Fitting a helical minibinder to a nuclear transport factor 2 family protein

A surface that mixes aromatic rings with charged side chains and exposed backbone poses a double problem: a binder must cover nonpolar groups without stranding polar ones away from water. Such was the site on this nuclear transport factor 2 family protein from Flavobacteriaceae. Nothing was tested at the bench, and all structures and outcomes were model predictions.

Target sequence: MIKKKLQVLCVVICCMSFTTSKAQNNESEKQVISTVQTYFKGYKAGSPEILKEVFHQNFHLSWSDPWRNNAFFQVNREGMFKFFNADWSKLKINSEILEAKVFNNSAYCLAKVTLEGLVVWTDHINLLKLSDGKWWIVSKTSEGKIIK

Starting binder sequence: DEMTKEEYEEKEEEFIRLYEEFVERVDKGEISPDLLEEFKNLIQDFFRLFSYAVSDDYNNGDPSDEFSDEFGEYFQALIAIFADLQDKARND

Predicted structure:
Amino acid sequence: MIKKKLQVLCVVICCMSFTTSKAQNNESEKQVISTVQTYFKGYKAGSPEILKEVFHQNFHLSWSDPWRNNAFFQVNREGMFKFFNADWSKLKINSEILEAKVFNNSAYCLAKVTLEGLVVWTDHINLLKLSDGKWWIVSKTSEGKIIK
Amino acid sequence: DEMTKEEYEEKEEEFIRLYEEFVERVDKGEISPDLLEEFKNLIQDFFRLFSYAVSDDYNNGDPSDEFSDEFGEYFQALIAIFADLQDKARND
Repeated sequence: MIKKKLQVLCVVICCMSFTTSKAQNNESEKQVISTVQTYFKGYKAGSPEILKEVFHQNFHLSWSDPWRNNAFFQVNREGMFKFFNADWSKLKINSEILEAKVFNNSAYCLAKVTLEGLVVWTDHINLLKLSDGKWWIVSKTSEGKIIK
Repeated sequence: DEMTKEEYEEKEEEFIRLYEEFVERVDKGEISPDLLEEFKNLIQDFFRLFSYAVSDDYNNGDPSDEFSDEFGEYFQALIAIFADLQDKARND
């Protein structure tokens, strides 16, 4: 009788632990995807105000410049905002999340951003869930391929 | 390759002249598939200049925001013209 009660308790504890962990990962994944989708929205709108909602103040962008023989360039958040302070709504932009992975309070997102007729960007996006309980984009590494 | 400041300034002046020429041709209604391809190349040259300018401002630690803002305005105008030319080409 004691053995059966102990076995039932172990099963209940394991199920509760598994269910709680899966629910937390699913919610975190939704939040990460939502954060990256806000980046796409801010990109298309050319809106630093939207981008400030998801890019941490200490964010850094690194990229390989396809027009400069893949030379390495880097800017901070404010430098990146200069690229996006324009009305992009007339340009056909396709934005796509290829992969999103959550590791407790850190995450990685792979995205493809196509500026039709110009360039395809592969974005490697890193996110942290910080002490404010919010997911922030803290770094992005991007590779561009010119559309011929 | 690192671009010297003098090389950048020469290329910037050439870009402005080419940009003004394209605007004038578009205003005259001189639109063709060849013009769209030439304008696409002008936008690619702009990306080369703008990437240098923004990165130079960041790396030197005391950038001129006036310079970057001026290029931001050219970039916005180029994107709008390119989008209009693409739409006209599709509708023909």

The starting minibinder, 92 residues long, could not be placed reliably on the target. Each mutant was made from the best design so far and compared with it, and all mutations were in the binder.

The first mutant combined p.Phe47Met and p.Phe50Asp in helix 2 with p.Phe75Leu in helix 3, and underperformed the start in silico. It removed aromatic surface, but neither design had a dependable binding mode, so contacts could not explain the difference.

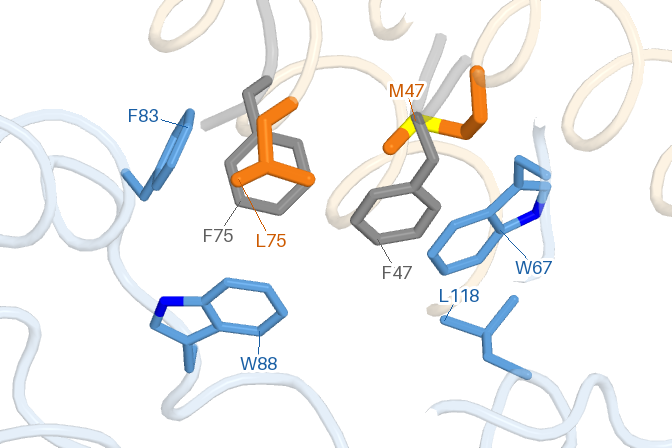
Binder mutations p.Phe47Met and p.Phe75Leu near target Trp67, Phe83 and Trp88, with old side chains gray, new ones orange and target residues blue. Only one of the repeated predictions is pictured each time, with dashes for its possible hydrogen bonds; some don't hold up in repeat predictions, and the text doesn't count them.

The mutant carrying p.Asp1Ser, p.Phe47Ile and p.Phe82Met also underperformed in silico. Its placement remained uncertain, leaving no structural explanation, and the starting sequence was retained.

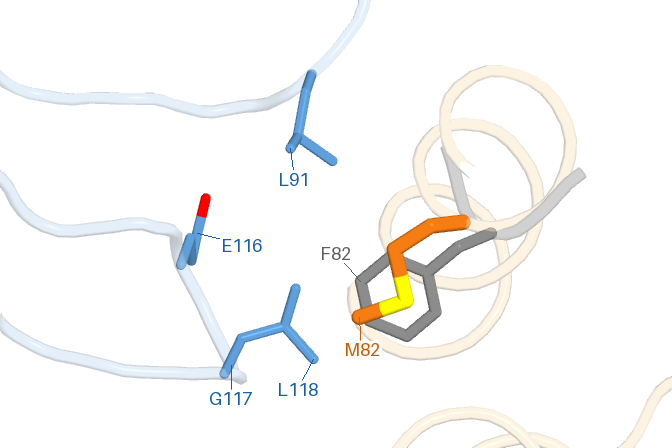
Binder mutation p.Phe82Met near target Leu91, Gly117 and Leu118.

With p.Gln44Tyr, p.Val54Ile and p.Asp57Ala, all in helix 2, the next mutant outperformed the start in silico and became the best design so far. A defined interface appeared. Binder Tyr44 lay against target Trp67 and Ile146 and hydrogen-bonded to the backbone of target Ile147, while binder Ile54 met target Val75. Binder Ala57 made no lasting contact. Tyrosine, a ring tipped with a hydroxyl, plausibly suited this mixed patch, although its contribution was not isolated.

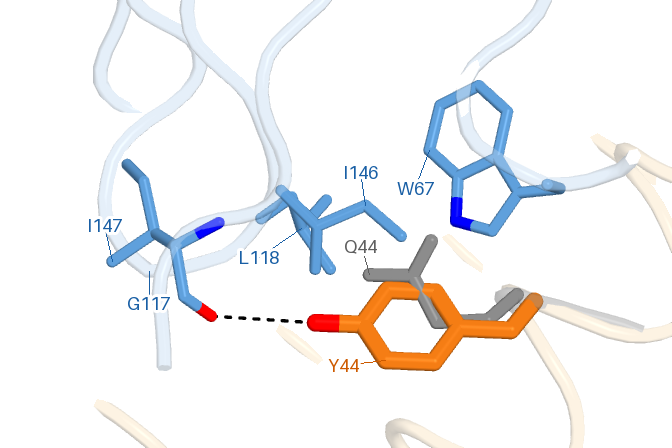
Binder mutation p.Gln44Tyr near target Trp67, Ile146 and Ile147.

Adding p.Phe47Trp and p.Phe75Gln gave a mutant that outperformed its parent by a wide margin in silico, and both were kept. Binder Phe47 had touched only target Trp67, whereas the larger indole also reached Trp88, Leu115, Leu118 and Val119. Binder Gln75 preserved the old contact with target Trp88, added Ala86 and hydrogen-bonded to the backbone of Phe83. Elsewhere, binder Tyr44 gained target Leu118, and binder Ile79 gained target Trp88. Fuller hydrophobic burial and a satisfied backbone group could both have helped.

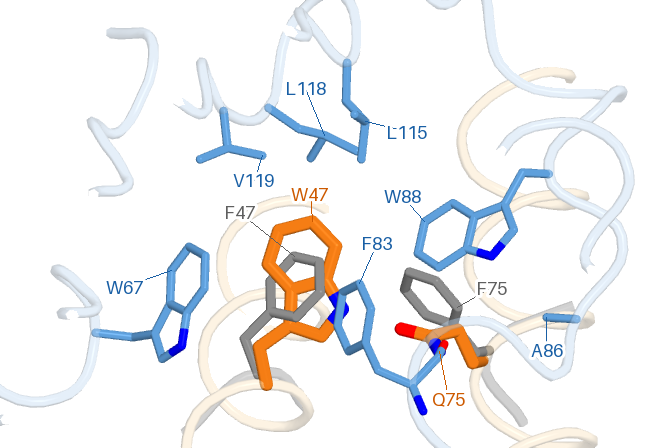
Binder mutations p.Phe47Trp and p.Phe75Gln among target Trp67, Phe83, Trp88 and Leu118.

The combination of p.Met3Asp, p.Lys40Tyr and p.Ser68Gln underperformed severely in silico and was dropped. The binding mode became uncertain. Binder Met3 had grazed target Arg68, and binder Ser68 had rested against target Lys82. Binder Lys40 had hydrogen-bonded to the backbone of target Gly117 and Ile147, which a stiff tyrosine might have struggled to reproduce.

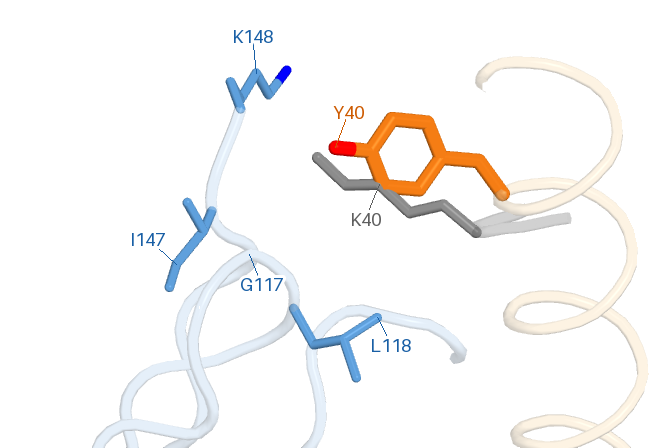
Binder mutation p.Lys40Tyr, overlaid on the earlier pose, near target Gly117 and Ile147.

A mutant with p.Ile54Val, p.Tyr58Phe and p.Ala80Ile roughly matched the best design so far in silico and did not replace it. Binder residue 54 shifted from target Lys82 to Gly79, residue 58 stayed against target Asn76 without its hydroxyl, and residue 80 still only brushed target Lys90. Binder Ser51 lost contact with target Phe73. These positions appeared to tolerate modest nonpolar changes.

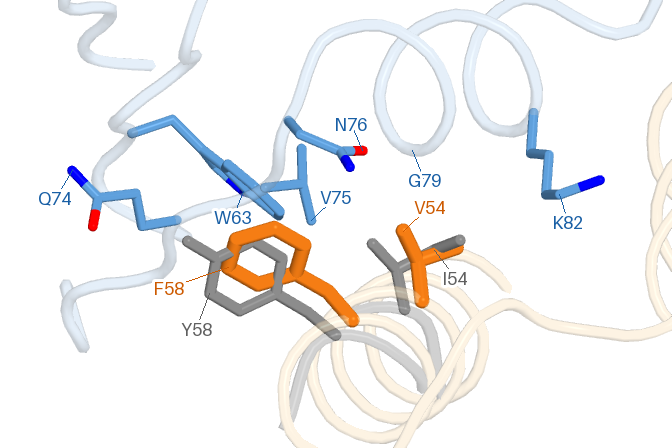
Binder mutations p.Tyr58Phe and p.Ile54Val near target Asn76, Gly79 and Lys82.

Together, p.Glu2Val, p.Ile79Arg and p.Arg90Ala underperformed heavily in silico and were discarded. No reliable placement survived. Binder Glu2 had been marginal to the interface, but binder Arg90 had formed a salt bridge with target Glu116, and binder Ile79 had nestled against target Trp88 and Leu91. Forcing a charge against those hydrophobic side chains was a likely cost.

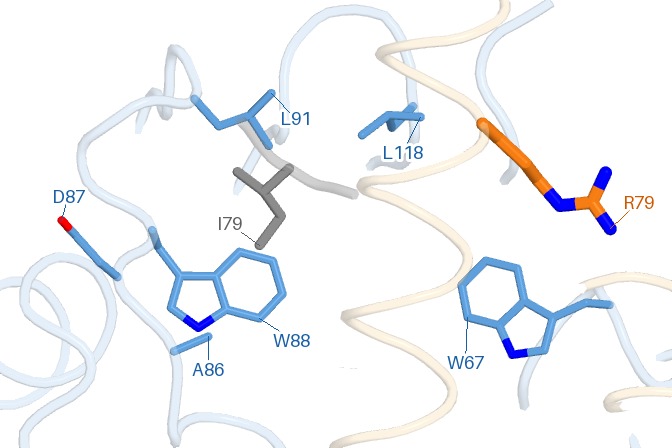
Binder mutation p.Ile79Arg, overlaid on the earlier pose, near target Trp88 and Leu91.

The mutant bearing p.Arg48Ser, p.Tyr58Val and p.Arg90Glu outperformed the best design so far in silico and took its place. Binder Ser48 kept contact with target Arg68 but gave up the arginine's packing and backbone hydrogen bond with target Trp67, while binder Val58 met target Val75 in place of Asn76. The charge reversal at binder position 90 exchanged partners: arginine had paired with target Glu116 beside the like-charged Lys92, and glutamate did the opposite. Binder Trp47 gained target Phe83, and binder Ser55 lost target Phe73. Removing a positive charge beside target Arg68 may have helped, but no mutation could be credited alone.

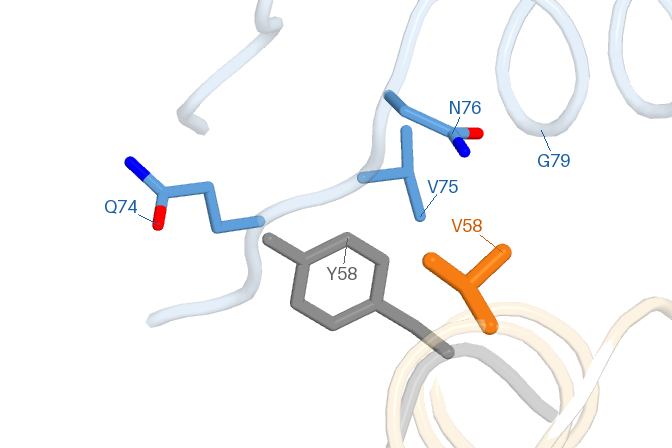
Binder mutation p.Tyr58Val near target Val75 and Asn76.

Next came p.Lys40Arg, p.Pro63Leu and p.Ser64Asp, which together outperformed their parent in silico and were carried forward. Binder Arg40 retained the hydrogen bond to the backbone of target Gly117, lost that to Ile147 and lay along Lys148, which now formed a salt bridge with binder Glu37. In a binder loop, Leu63 extended the proline's contact with target Lys82 to Glu78, while Asp64, like the serine, scarcely reached the target. The gain seemed to arise at the rim, where charged side chains also offer nonpolar stems for packing.

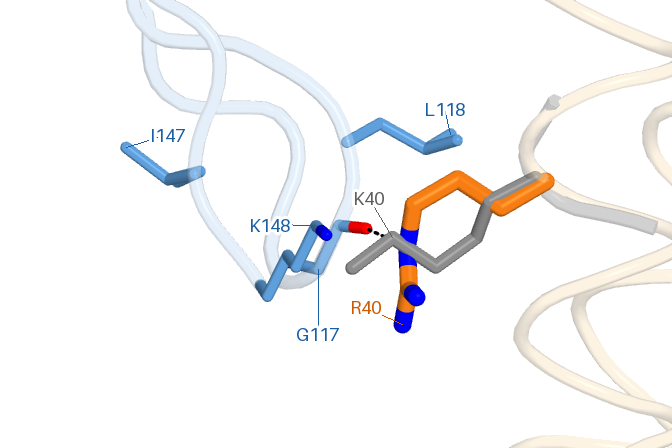
Binder mutation p.Lys40Arg near target Gly117 and Lys148.

Combining p.Glu37Val, p.Ile43Tyr and p.Phe82Met produced a rejected mutant that greatly underperformed in silico. Binder Val37 could not maintain the salt bridge to target Lys148. Binder Tyr43 and Met82 kept their predecessors' contacts with target Leu118, and Met82 added Leu91, but binder Trp47 lost target Leu118 and Val119. New hydrogen bonds from binder Ser68 and Gln86 evidently did not compensate. Reshaping the neighbors of target Leu118 may have disturbed the tryptophan's fit.

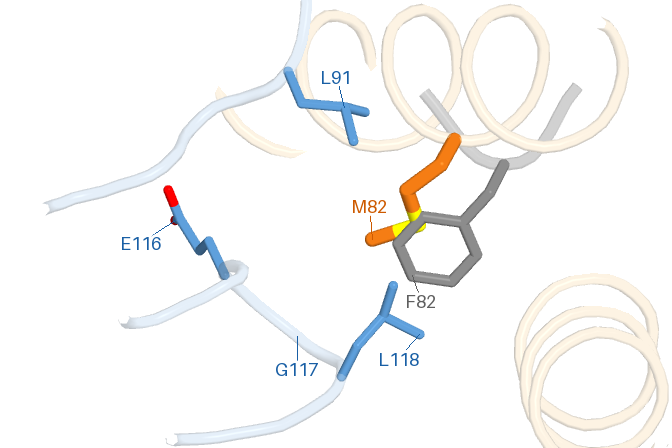
Binder mutation p.Phe82Met near target Leu91, Gly117 and Leu118.

The set of p.Ser51Leu, p.Ser55Gly and p.Ala83Glu underperformed sharply in silico and was abandoned. The complex could no longer be modeled with confidence. Binder Ser51 had hydrogen-bonded to target Trp63 and Asp65, and binder Ser55, beside target Phe73, to the backbone of Gln74. Neither replacement had a hydroxyl, and glycine tends to destabilize helices. Binder Ala83 had only skimmed target Lys90, making the serines the likelier source of the loss.

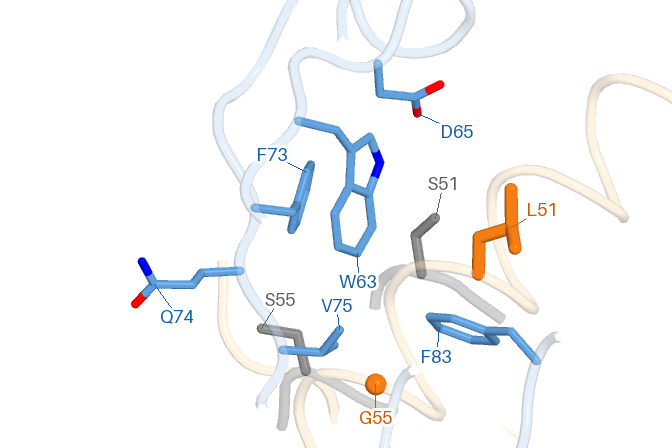
Binder mutations p.Ser51Leu and p.Ser55Gly near target Trp63, Asp65 and Gln74.

Pairing p.Ser51Thr with p.Ile79Lys likewise underperformed by a large margin in silico, and neither was kept. Placement was again unreliable. Threonine preserved the hydroxyl, but its methyl group might have crowded target Trp63 and Phe73. Lysine, like arginine earlier, brought charge to the position facing target Trp88 and Leu91. Either could have been responsible.

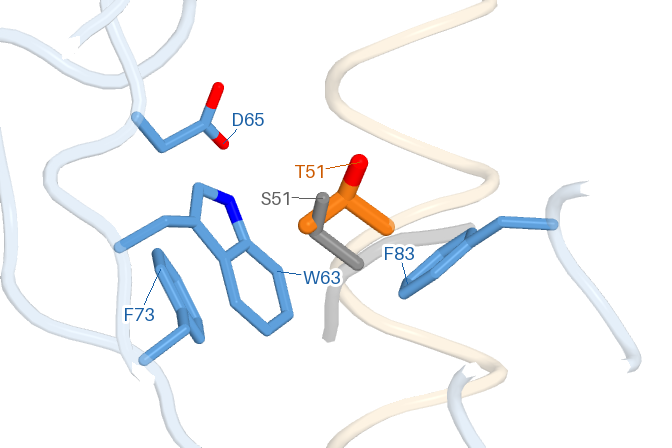
Binder mutation p.Ser51Thr near target Trp63, Asp65 and Phe73.

The mutant with p.Ile54Val, p.Ser55Ala and p.Gln75Leu markedly underperformed in silico and was set aside. Binder Val54 kept target Gly79 and Lys82 and added Phe83, but binder Ala55 and Leu75 lost their predecessors' hydrogen bonds to the target backbone and most of their contact. Binder Ser51 also lost its hydrogen bonds, and binder Trp47 slipped from target Leu118. Valine had been tolerated before, which pointed to the missing polar groups.

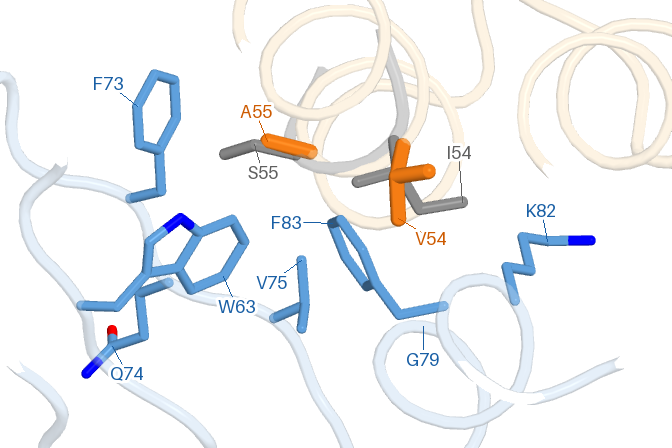
Binder mutations p.Ile54Val and p.Ser55Ala near target Phe73, Gln74 and Gly79.

When p.Ile54Val was joined instead by p.Gln75Ala and p.Ala83Gly, the mutant again underperformed steeply in silico and was discarded. Binder Val54 traded target Lys82 for Phe83, and binder Gly83 remained peripheral. Binder Ala75 merely grazed target Ala86, and the hydrogen bonds of binder Ser51 disappeared even with Ser55 intact. This strengthened the case for glutamine at position 75, although the accompanying valine and glycine prevented a clean attribution.

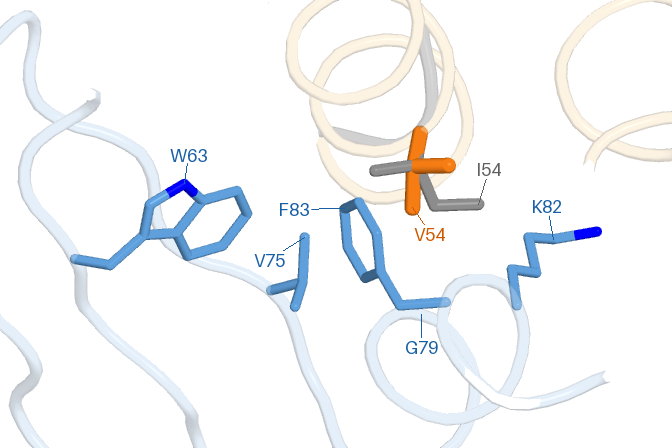
Binder mutation p.Ile54Val near target Gly79, Lys82 and Phe83.

With p.Ile54Leu, p.Ala83Ser and p.Asp87Phe, the mutant performed about level with the best design so far in silico, which therefore stood. Binder Leu54 added target Phe83 to the isoleucine's contacts, binder Ser83 hydrogen-bonded to the backbone of target Lys90, and binder position 87 stayed clear of the target. Extra contacts thus brought no evident gain in predicted binding.

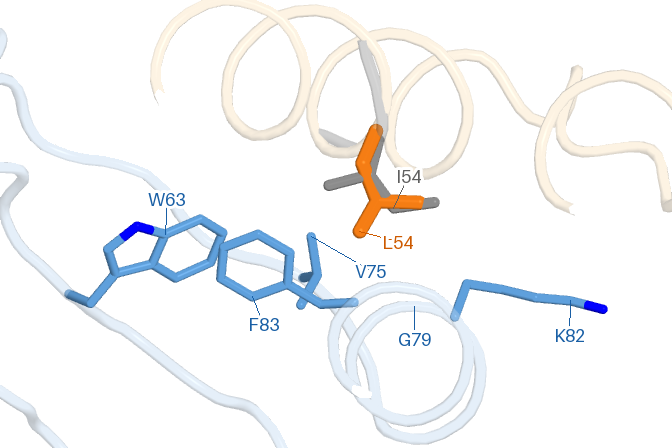
Binder mutation p.Ile54Leu near target Gly79, Lys82 and Phe83.

The mutations p.Tyr44Leu, p.Ser55Val and p.Gln86Lys yielded a mutant that strongly underperformed in silico and was not adopted. Binder Leu44 still touched target Trp67 and Ile146 but lost Leu118, including a backbone hydrogen bond. Binder Val55 and Lys86 made packing contacts but forfeited hydrogen bonds to the backbone of target Gln74 and Glu116, respectively. Binder Ser51 also released target Asp65. Added contacts elsewhere apparently could not replace these polar links.

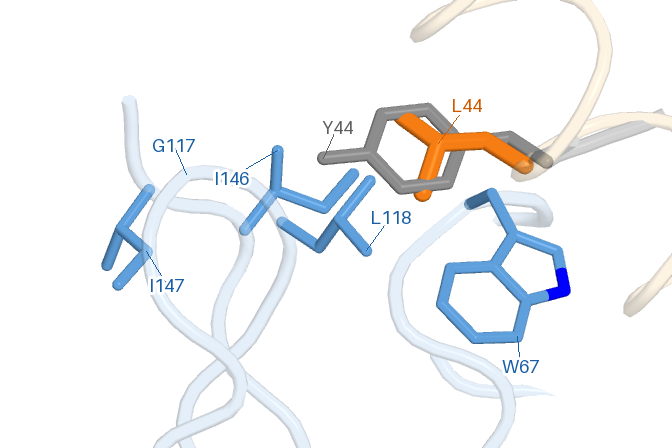
Binder mutation p.Tyr44Leu near target Trp67, Leu118 and Ile146.

The best design overall was the one completed by p.Lys40Arg, p.Pro63Leu and p.Ser64Asp. It far outperformed the start in silico and had a confidently predicted interface.

Final binder sequence: DEMTKEEYEEKEEEFIRLYEEFVERVDKGEISPDLLEEFRNLIYDFWSLFSYAISDAVNNGDLDDEFSDEFGEYQQALIAIFADLQDKAEND

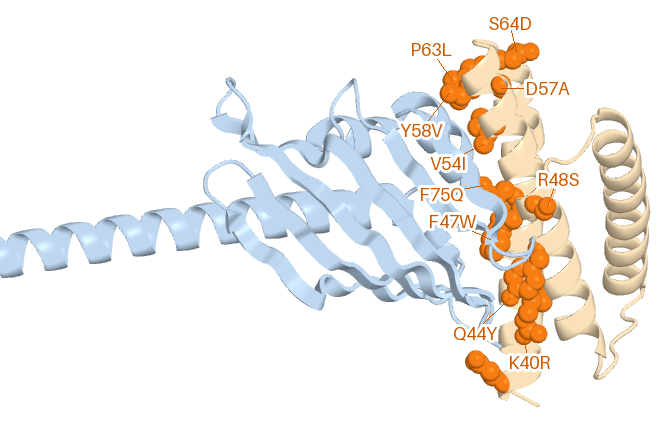
The final complex, with the target pale blue, the binder pale orange and side chains that differ from the start as orange spheres.

Although mutations were always tested in groups, the predictions favored a hydrophobic center with well-placed hydrogen bonds around it. On the binder, this meant tryptophan at 47 against target Trp67, Phe83, Trp88, Leu118 and Val119, supported by tyrosine at 44, isoleucine at 43 and 79, and phenylalanine at 82. Small hydroxyl-bearing serines suited binder positions 51 and 55 along the target's strands, and glutamines at 75 and 86 suited its exposed backbone. At the rim, the predictions favored binder Arg40 by target Gly117, and binder Glu37, Asp65 and Glu90 opposite target Lys148, Lys82 and Lys92. Binder position 54 accepted several aliphatic side chains. The changes to avoid were positive charge at binder position 79, extra bulk at 43 or 51, and nonpolar replacements for the side chains that hydrogen-bonded to the target's backbone at 44, 55 and 75.